Mutating a minibinder against a Fluviicola pyrophosphokinase

The target was 2-amino-4-hydroxy-6-hydroxymethyldihydropteridine pyrophosphokinase from Fluviicola.

Target sequence: MVSQEKAGYNEYIYIGVGTNLGNRLEHIKQAAKELQSLGIRILRTSSIYETQAWGFESDELFLNTVFECVSSMKPLNCLKALQFVEKKMGRKKHLDSGYESRIIDLDILLFKDQRIQLPELTIPHLYITERQFVITPMHELTGSFFFHSLSVSFEELKSKFENPDFPFVVYNPPLVNE

Starting binder sequence: QEEFTFSDVVYYLEQSDAEDDIDEARDLLKKAIKELRESGDGSEDELKSLKEFLQYFLEELEEEEEQ

Folding the sequences together gives this model.
């Protein structure tokens, strides 16, 4: 009985990637390289979407994508790996304001369809069901697959946006391993 | 002869995280870094990345001591 495992999305780690500074596409490529050098293997990436900060006019548009990964790391060590990559790539020290000037943002969205509630780590990610820049790429990768940790699929989550002013695709996969 | 791999990095990280004695946790990370430096037979870029990653945990551990 192996037909129920053909999708396998409940066995993967989904990492959200965001960047809005400098050569954004190259930053995504570098983040993928850095994660893989730590043993976090990327199986697929979503398309790369460009988003605009909602609520005010901004020239600092984000690129967002999702990496579908495998790793033997436990969740907290995976988080530390992401934090290490963010720091290595240029995480700024000025933490007084909301978002700092970061080269790359890396978030664990889902971890093998588990629920994790720790002071340092909430999985599924806190805003995963509310942010179109997460939902759209997750739907691209996973379709109608039902995630028990969310009690929903991303197809269902995406259908709840009545007028999604969602970002344009600027790059189709495969981006990584080029 | 013995190859130091990604699985060994994960092992040392997990042992260090489980260690209540911060001096022992630090020594585990330092041992991992030494073994990685001495292994020398993997991809130089991968081994360097793993060493820097372990050093990051060591620095994080030392910051916790100061607080």
């Amino acid at each position: 009985m192996v037909s129920q495992e053909k999708a396998g999305y409940n066995e993967y780690i989904y990492i959200g990637v965001g960047t809005n500074l400098g050569n954004r596409l190259e930053h995504i490529k570098q983040a993928a390289k850095e994660l893989q050098s730590l043993g976090i293997r990327i199986l697929r990436t979503s398309s790369i979407y460009e988003t605009q900060a909602w609520g005010f006019e901004s020239d600092e548009l984000f690129l967002n994508t999702v990496f579908e990964c495998v790793s033997s790391m436990k969740p907290l060590n995976c988080l530390k790996a992401l934090q290490f990559v963010e720091k290595k790539m240029g995480r700024k020290k000025h933490l007084d304001s909301g978002y700092e000037s970061r080269i790359i943002d890396l978030d664990i969205l889902l971890f093998k369809d588990q629920r994790i509630q720790l002071p340092e780590l909430t999985i599924p990610h806190l805003y995963i069901t509310e942010r179109q820049f997460v939902i759209t790429p997750m739907h691209e990768l996973t379709g109608s697959f039902f995630f028990h940790s969310l009690s929903v699929s991303f197809e269902e989550l995406k259908s709840k946006f009545e007028n999604p002013d969602f970002p344009f695709v600027v790059y189709n996969p495969p981006l990584v391993n080029e | 002869q013995e190859e130091f791999t990604f699985s060994d990095v994960v092992y040392y990280l997990e042992q260090s995280d489980a260690e209540d004695d911060i001096d022992e946790a630090r020594d585990l990370l330092k041992k991992a870094i030494k073994e990685l430096r001495e292994s020398g037979d993997g991809s130089e870029d991968e081994l360097k990345s793993l060493k820097e990653f372990l050093q990051y945990f060591l620095e994080e551990l030392e910051e916790e001591e100061e607080q």

Every structure and every effect on binding described here was computed, not measured in an experiment.

Trial 1. As far as predicted binding went, S49T with L50R was highly beneficial. Both positions lay in the binder's third helix. S49 had only grazed the target, whereas threonine, with its extra methyl group, rested against target S37, L38 and F84 and hydrogen-bonded to K88. At position 50, leucine's contact with target L38 gave way to a hydrogen bond from arginine to the backbone of target S37. These polar links may have outweighed the loss of a hydrogen bond between binder D17 and target N77. Both mutations were kept in the parent sequence, the best design so far and the base for the next trial.

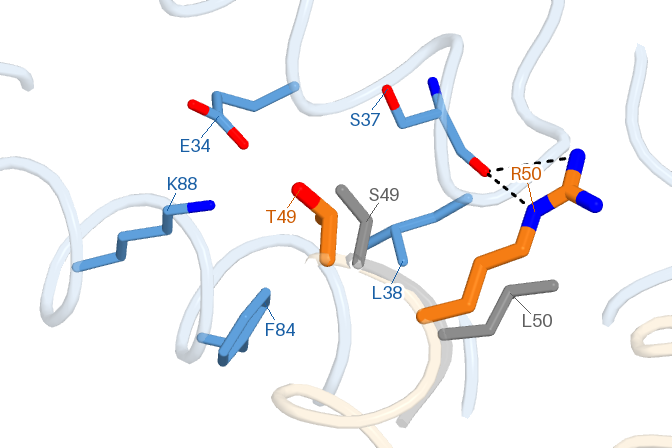
S49T and L50R near target E34, S37, L38, F84 and K88, with old side chains in gray, new ones in orange and target residues in blue. Throughout, dashed lines are the polar contacts of just the one model drawn; the text follows the consensus of the predictions, so the two can differ.

Trial 2. The F6P and E60L variant was predicted to bind more tightly than the parent sequence. In the first helix, F6 had leaned on target L38, while proline, often tolerated near the start of a helix, met S37 instead. In the third helix, E60 had formed a salt bridge with target K80, and leucine packed against that lysine, whose long carbon chain can suit a nonpolar partner. Either change could have supplied the gain, and both were carried forward.

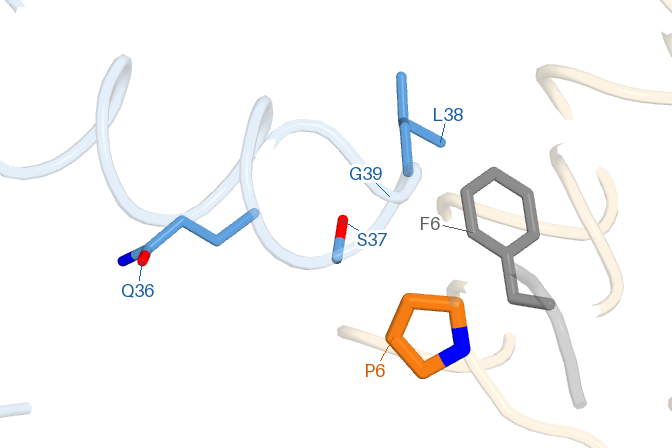
F6P beside target Q36, S37, L38 and G39, with the old binder laid onto the new pose.

Trial 3. What Q1G, V10I, E14D and F57M produced was tighter predicted binding. Binder position 1 had no lasting contact in either form. V10 had touched target G39, S72 and M73, while isoleucine settled on M73 alone. Shortening E14 to aspartate gave up hydrogen bonds to target N77 and the K74 backbone, and M57 kept phenylalanine's contact with target K80 but not N77. Meanwhile, binder D17 regained its hydrogen bond to target N77, perhaps because its neighbors had made room. No single mutation could be credited, and all four joined the parent sequence.

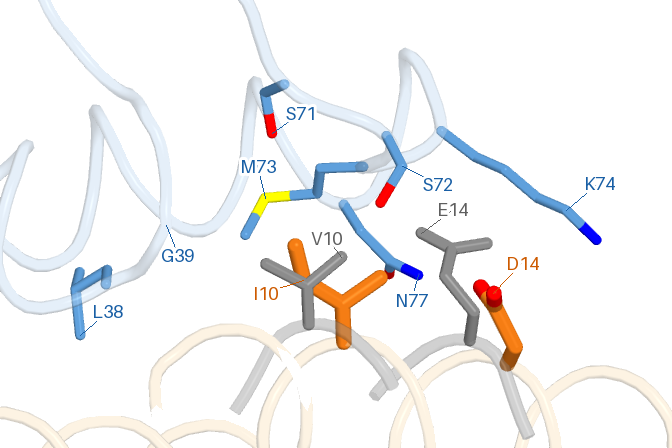
V10I and E14D near target G39, S72, M73, K74 and N77.

Trial 4. For modelled binding, D23Q with D27A was neutral. Both sites lay in the binder's second helix and made no sustained contact with the target before or after, which probably explained why removing two negative charges mattered so little. Neither mutation was kept.

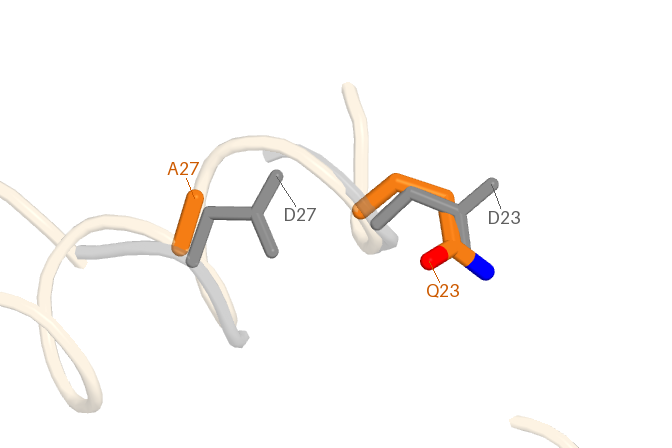
D23Q and D27A, with no target residue close enough to be drawn.

Trial 5. The E24D and E46A variant was expected to bind about as well as the parent sequence. Binder position 24 remained outside the interface. E46 had rested on target S37, which alanine scarcely reached, so that contact appeared dispensable. The parent sequence stayed as it was.

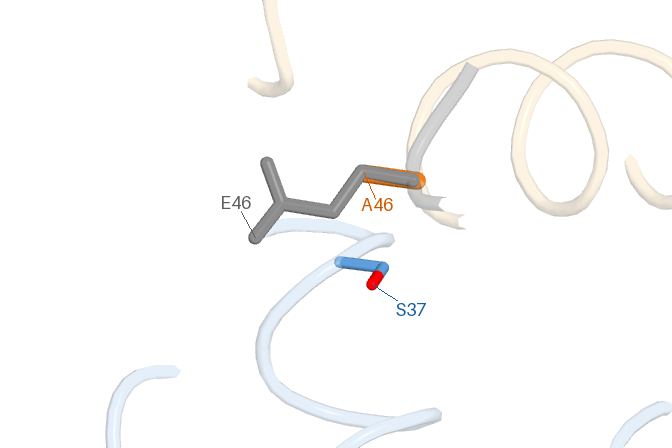
E46A beside target S37.

Trial 6. Together, V9F, I10Y, T49I and Y56H produced much weaker predicted binding. F9 reached target L38, Y10 left target M73 for G39 and S72, and H56 stayed on target F84 as tyrosine had. Isoleucine at 49 made nonpolar contacts but lacked the hydroxyl through which threonine had bonded to target E34 and K88. Binder L13 and D17 also lost hold of target N77. The added bulk apparently could not make up for these losses, and the set was dropped.

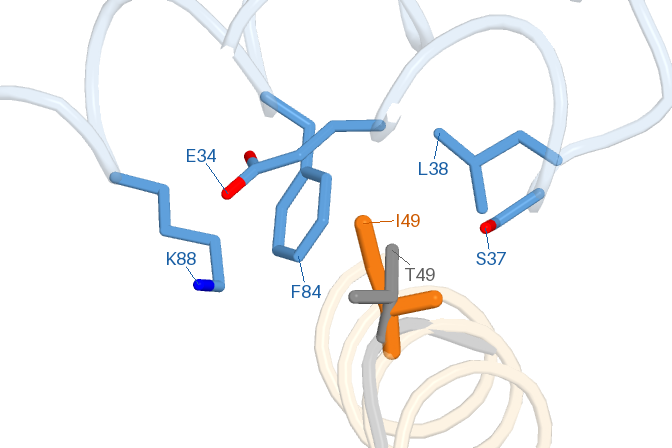
T49I among target E34, S37, L38, F84 and K88.

Trial 7. In terms of computed binding, the combination of D45G, R50H, F53T and Y56W was severely detrimental. In the parent sequence, D45 formed a salt bridge with target K33, R50 bonded to the target S37 backbone, F53 covered target L38, A81 and F84, and Y56 also leaned on F84. The variant could not be placed reliably, so its contacts were unknown. Taking a large ring off that hydrophobic patch was one plausible cause among several. The mutations were discarded.

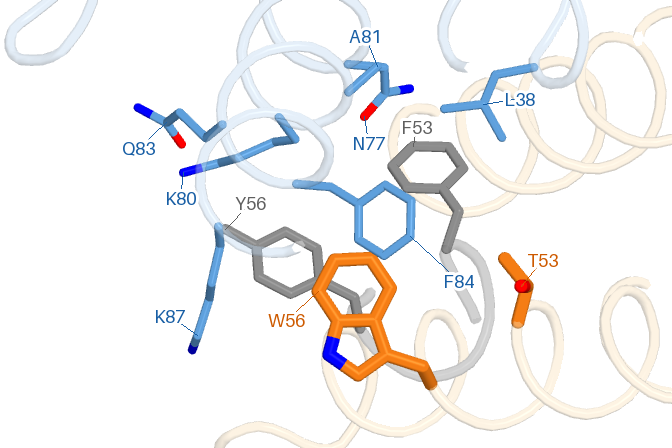
F53T and Y56W near target L38, K80, A81 and F84, with the variant laid onto the earlier design's pose.

Trial 8. The E3L and Y11R variant was predicted to bind far less tightly than the parent sequence. Neither original residue had engaged the target, nor did L3, while R11 came to rest on target S72. Binder D14 gained a bond to the target K74 backbone, but P6 lost target G39, and L13 and D17 lost target N77. The first helix may have shifted, though the contacts at the mutated sites did not themselves explain so large a drop. Neither change was retained.

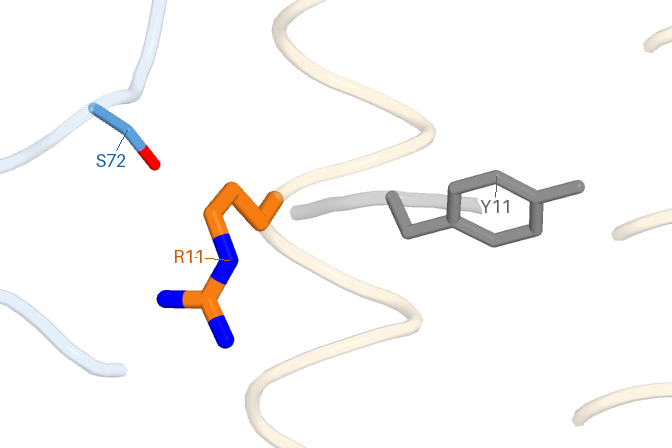
Y11R beside target S72.

Trial 9. What P6Q, R50Q, E52N and F53S produced was much weaker modelled binding, with no dependable arrangement of the complex. The replaced residues had supplied contact with target G39, a bond to the S37 backbone, a salt bridge to K88 and cover for L38, A81 and F84. A small, polar serine seemed especially ill suited to that nonpolar surface, but its effect was not isolated. The variant was set aside.

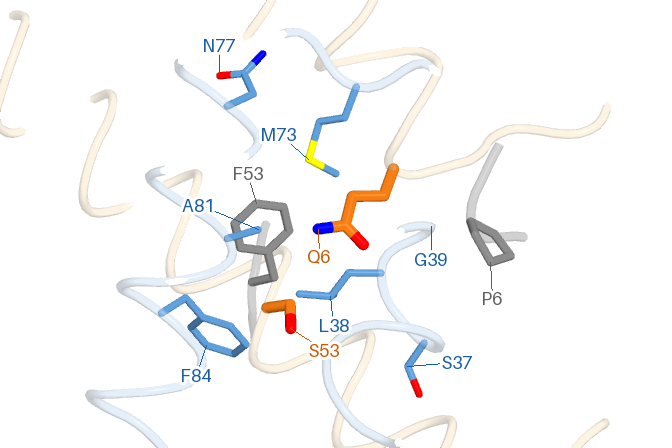
F53S and P6Q near target L38, G39, A81 and F84, with the variant laid onto the earlier design's pose.

Trial 10. As far as predicted binding went, the set of E52F, F53A, Y56I and L60M was strongly detrimental. These third-helix positions had gripped target L38, K80, A81, F84 and K88, and the variant's placement was too uncertain to assign new contacts. Every replacement was nonpolar, suggesting that hydrophobicity alone could not stand in for the original rings and salt bridge. None was carried forward.

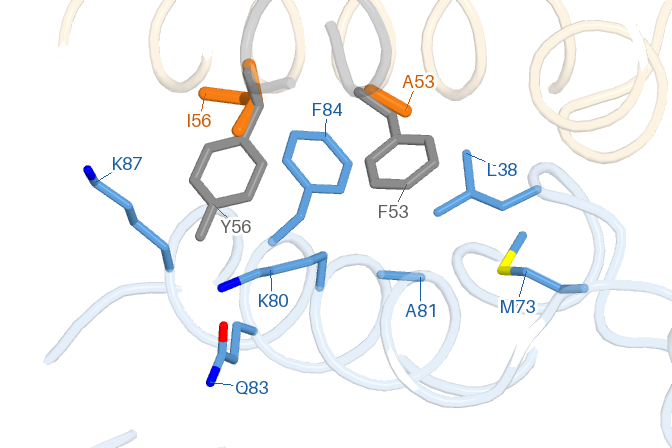
F53A and Y56I near target L38, K80, A81 and F84, with the variant laid onto the earlier design's pose.

Trial 11. The I10W and E46T variant was expected to bind much less tightly than the parent sequence. Tryptophan kept isoleucine's contact with target M73 and added L38, while T46 touched target S37 as glutamate had. However, binder P6 left target G39, and the hydrogen bonds from D17 to target N77 and from T49 to target E34 disappeared. Since position 46 had tolerated alanine, the bulky tryptophan was the likelier cause. The pair was dropped.

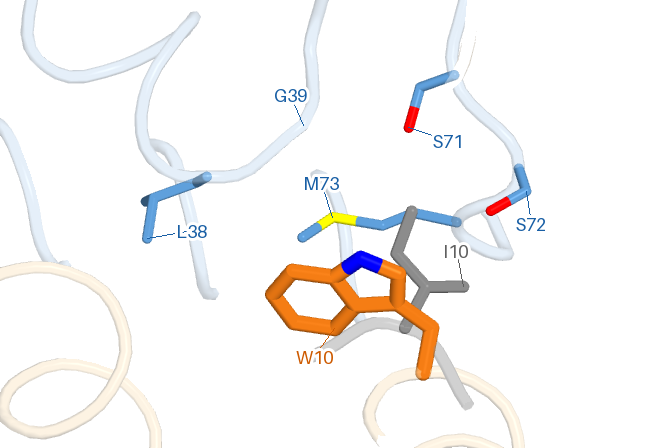
I10W among target L38, G39, S71, S72 and M73.

Trial 12. S7E and E46A left predicted binding essentially unaltered. Binder position 7 held no stable contact as either serine or glutamate, and alanine at 46 again gave up most of the contact with target S37 at no evident cost. The parent sequence was retained.

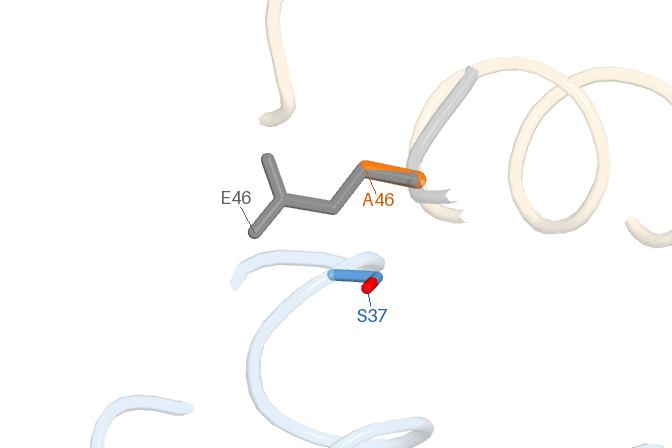
E46A next to target S37.

Trial 13. For computed binding, V9L with Q15A was neutral. In the first helix, the longer leucine settled against target L38, which valine had only brushed, and position 15 stayed clear of the target. Binder F53 and Y56 picked up target K80, while L13 lost target N77. These shifts either balanced out or mattered little, and the mutations were not adopted.

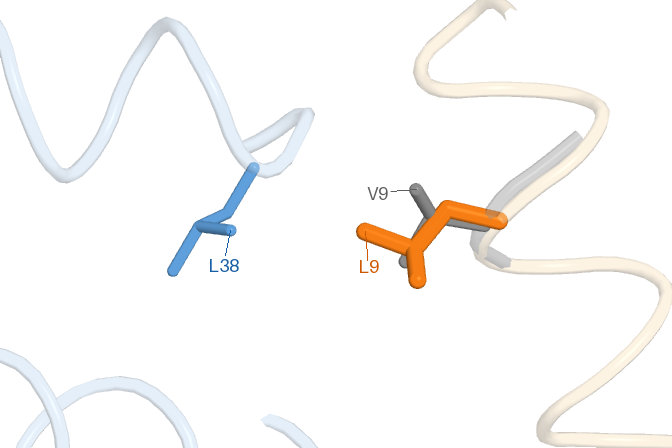
V9L beside target L38.

Trial 14. The I22L and G40N variant was predicted to bind about as well as the parent sequence. Position 22 sat in the binder's second helix and position 40 in a loop, and neither engaged the target in either form, consistent with the lack of effect. Neither mutation was kept.

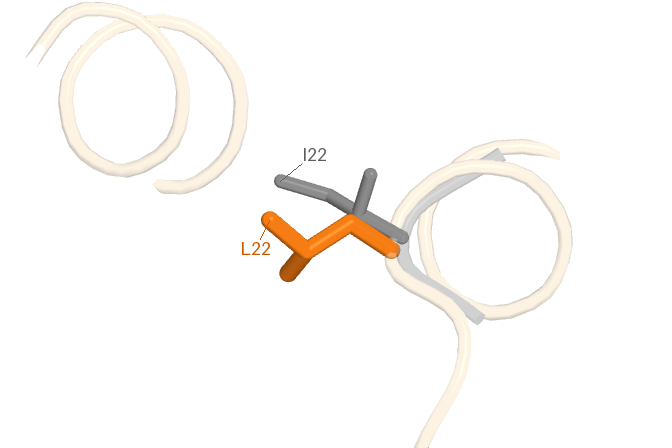
I22L, with no target residue near enough to be drawn.

Trial 15. What D45N, E46Q, F53L and Y56D produced was far weaker predicted binding, and no trustworthy placement on the target. Asparagine removed the charge that had paired with target K33, and glutamine replaced the apparently dispensable E46. Leucine was nonpolar but smaller than F53, while aspartate put a charge where Y56 had lain against target F84. Poorer cover of the hydrophobic patch was a reasonable explanation, and the set was discarded.

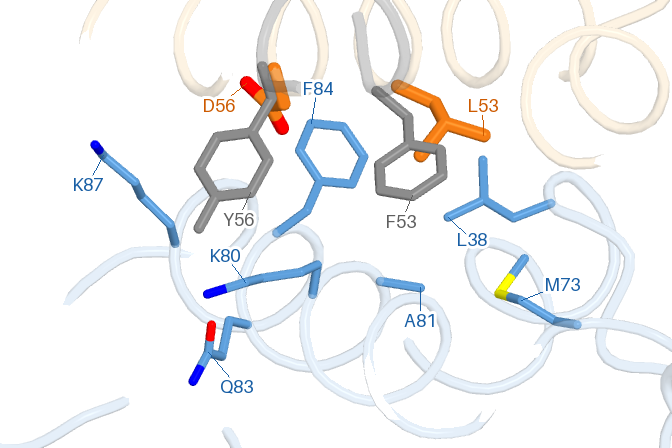
F53L and Y56D near target L38, K80, A81 and F84, with the variant laid onto the earlier design's pose.

Trial 16. Where modelled binding was concerned, the combination of P6L, L13Y, E52F and F53Y was highly detrimental. Binder P6 and L13 had touched target G39 and N77, and E52 had paired with target K88. Tyrosine preserved the ring at 53 but added a hydroxyl that might have fitted poorly among target L38, A81 and F84. With the complex too uncertain to interpret, the cause remained open. The parent sequence stood.

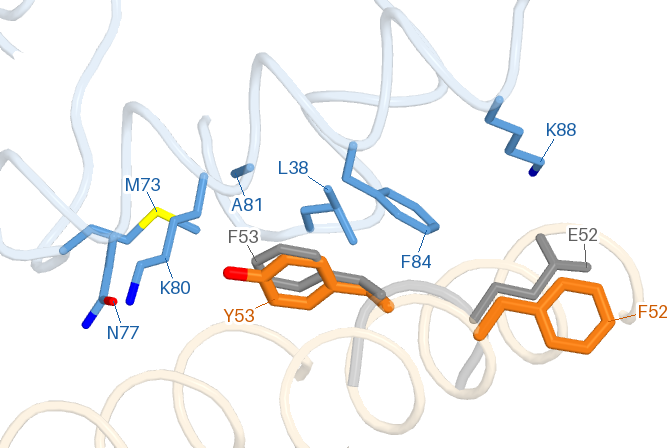
F53Y and E52F near target L38, A81, F84 and K88.

Trial 17. The P6L and L13N variant was expected to bind far less tightly than the parent sequence. Leucine at 6 lost proline's contact with target G39 and found no substitute. N13 kept leucine's contact with target N77, added a backbone hydrogen bond to it and touched M73, but binder D17 lost its own bond to target N77. The new contacts apparently did not compensate, and both mutations were dropped.

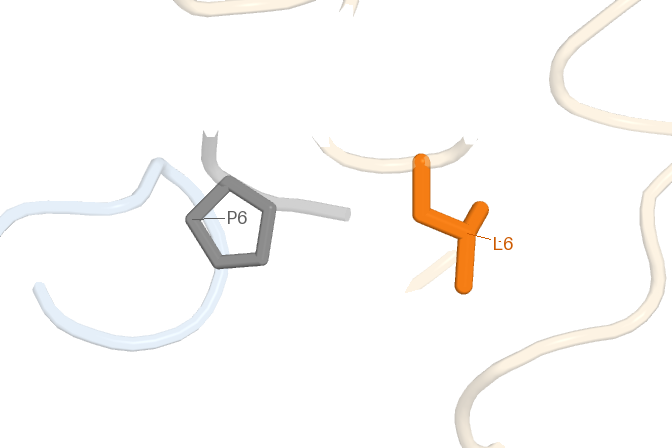
P6L, with the old binder laid onto the new pose and no target residue close enough to be drawn.

Trial 18. D45T and F53R produced much weaker computed binding, and the variant found no convincing position on the target. Threonine could not reproduce the salt bridge from D45 to target K33, and arginine brought a positive charge to the position that had covered target L38, A81 and F84. Either change could have contributed, and neither was kept.

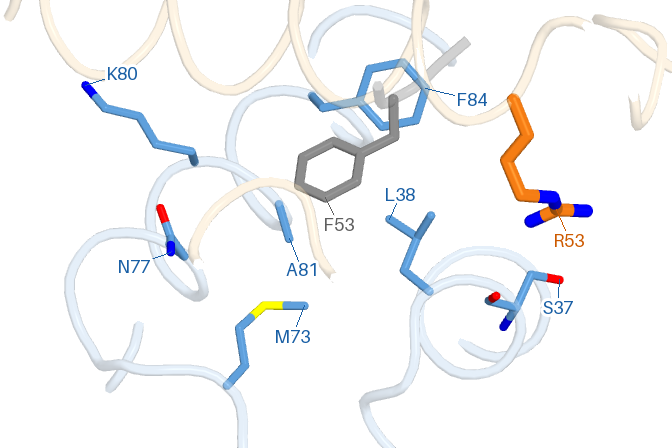
F53R near target L38, K80, A81 and F84, with the variant laid onto the earlier design's pose.

The best design overall came from trial 3 and carried Q1G, F6P, V10I, E14D, S49T, L50R, F57M and E60L. Its interface was modelled with confidence, and its predicted binding was far better than that of the starting design.

Final binder sequence: GEEFTPSDVIYYLDQSDAEDDIDEARDLLKKAIKELRESGDGSEDELKTRKEFLQYMLELLEEEEEQ

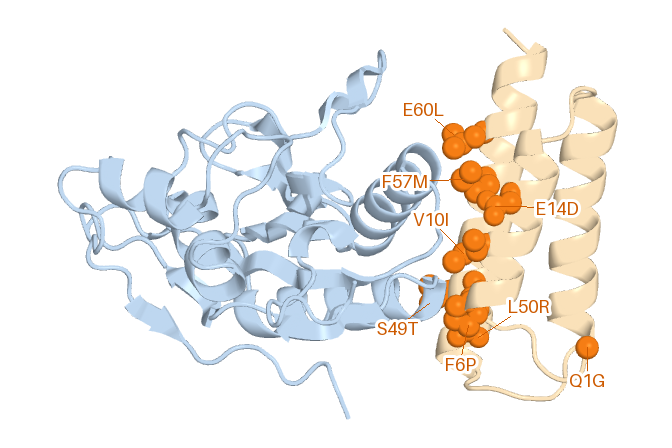
The whole final complex, with the target in pale blue, the binder in pale orange and the side chains that differ from the start as orange spheres.

The predictions favored a binder whose third helix covered target L38, A81 and F84 with phenylalanine at 53, supported by tyrosine at 56. Every variant that replaced F53 lost its reliable placement, although each also carried other mutations. Around that center, the favored design had acidic residues at 45 and 52 for target K33 and K88, threonine at 49 for target E34 and K88, and arginine at 50 for the target S37 backbone. Nonpolar M57 and L60 lay against target K80.

On the first helix, the predictions favored proline at 6, a medium-sized aliphatic residue at 10 against target M73, and L13 and D17 at target N77. The D17 hydrogen bond vanished in several much poorer variants, though trial 1 showed that its loss could be outweighed. The changes to avoid were large aromatics at 10, the E3L and Y11R pair, and combinations that stripped the third helix of its rings or polar links. Alanine at 46 and the tested second-helix mutations were tolerated, and extra packing alone was no guarantee of tighter predicted binding.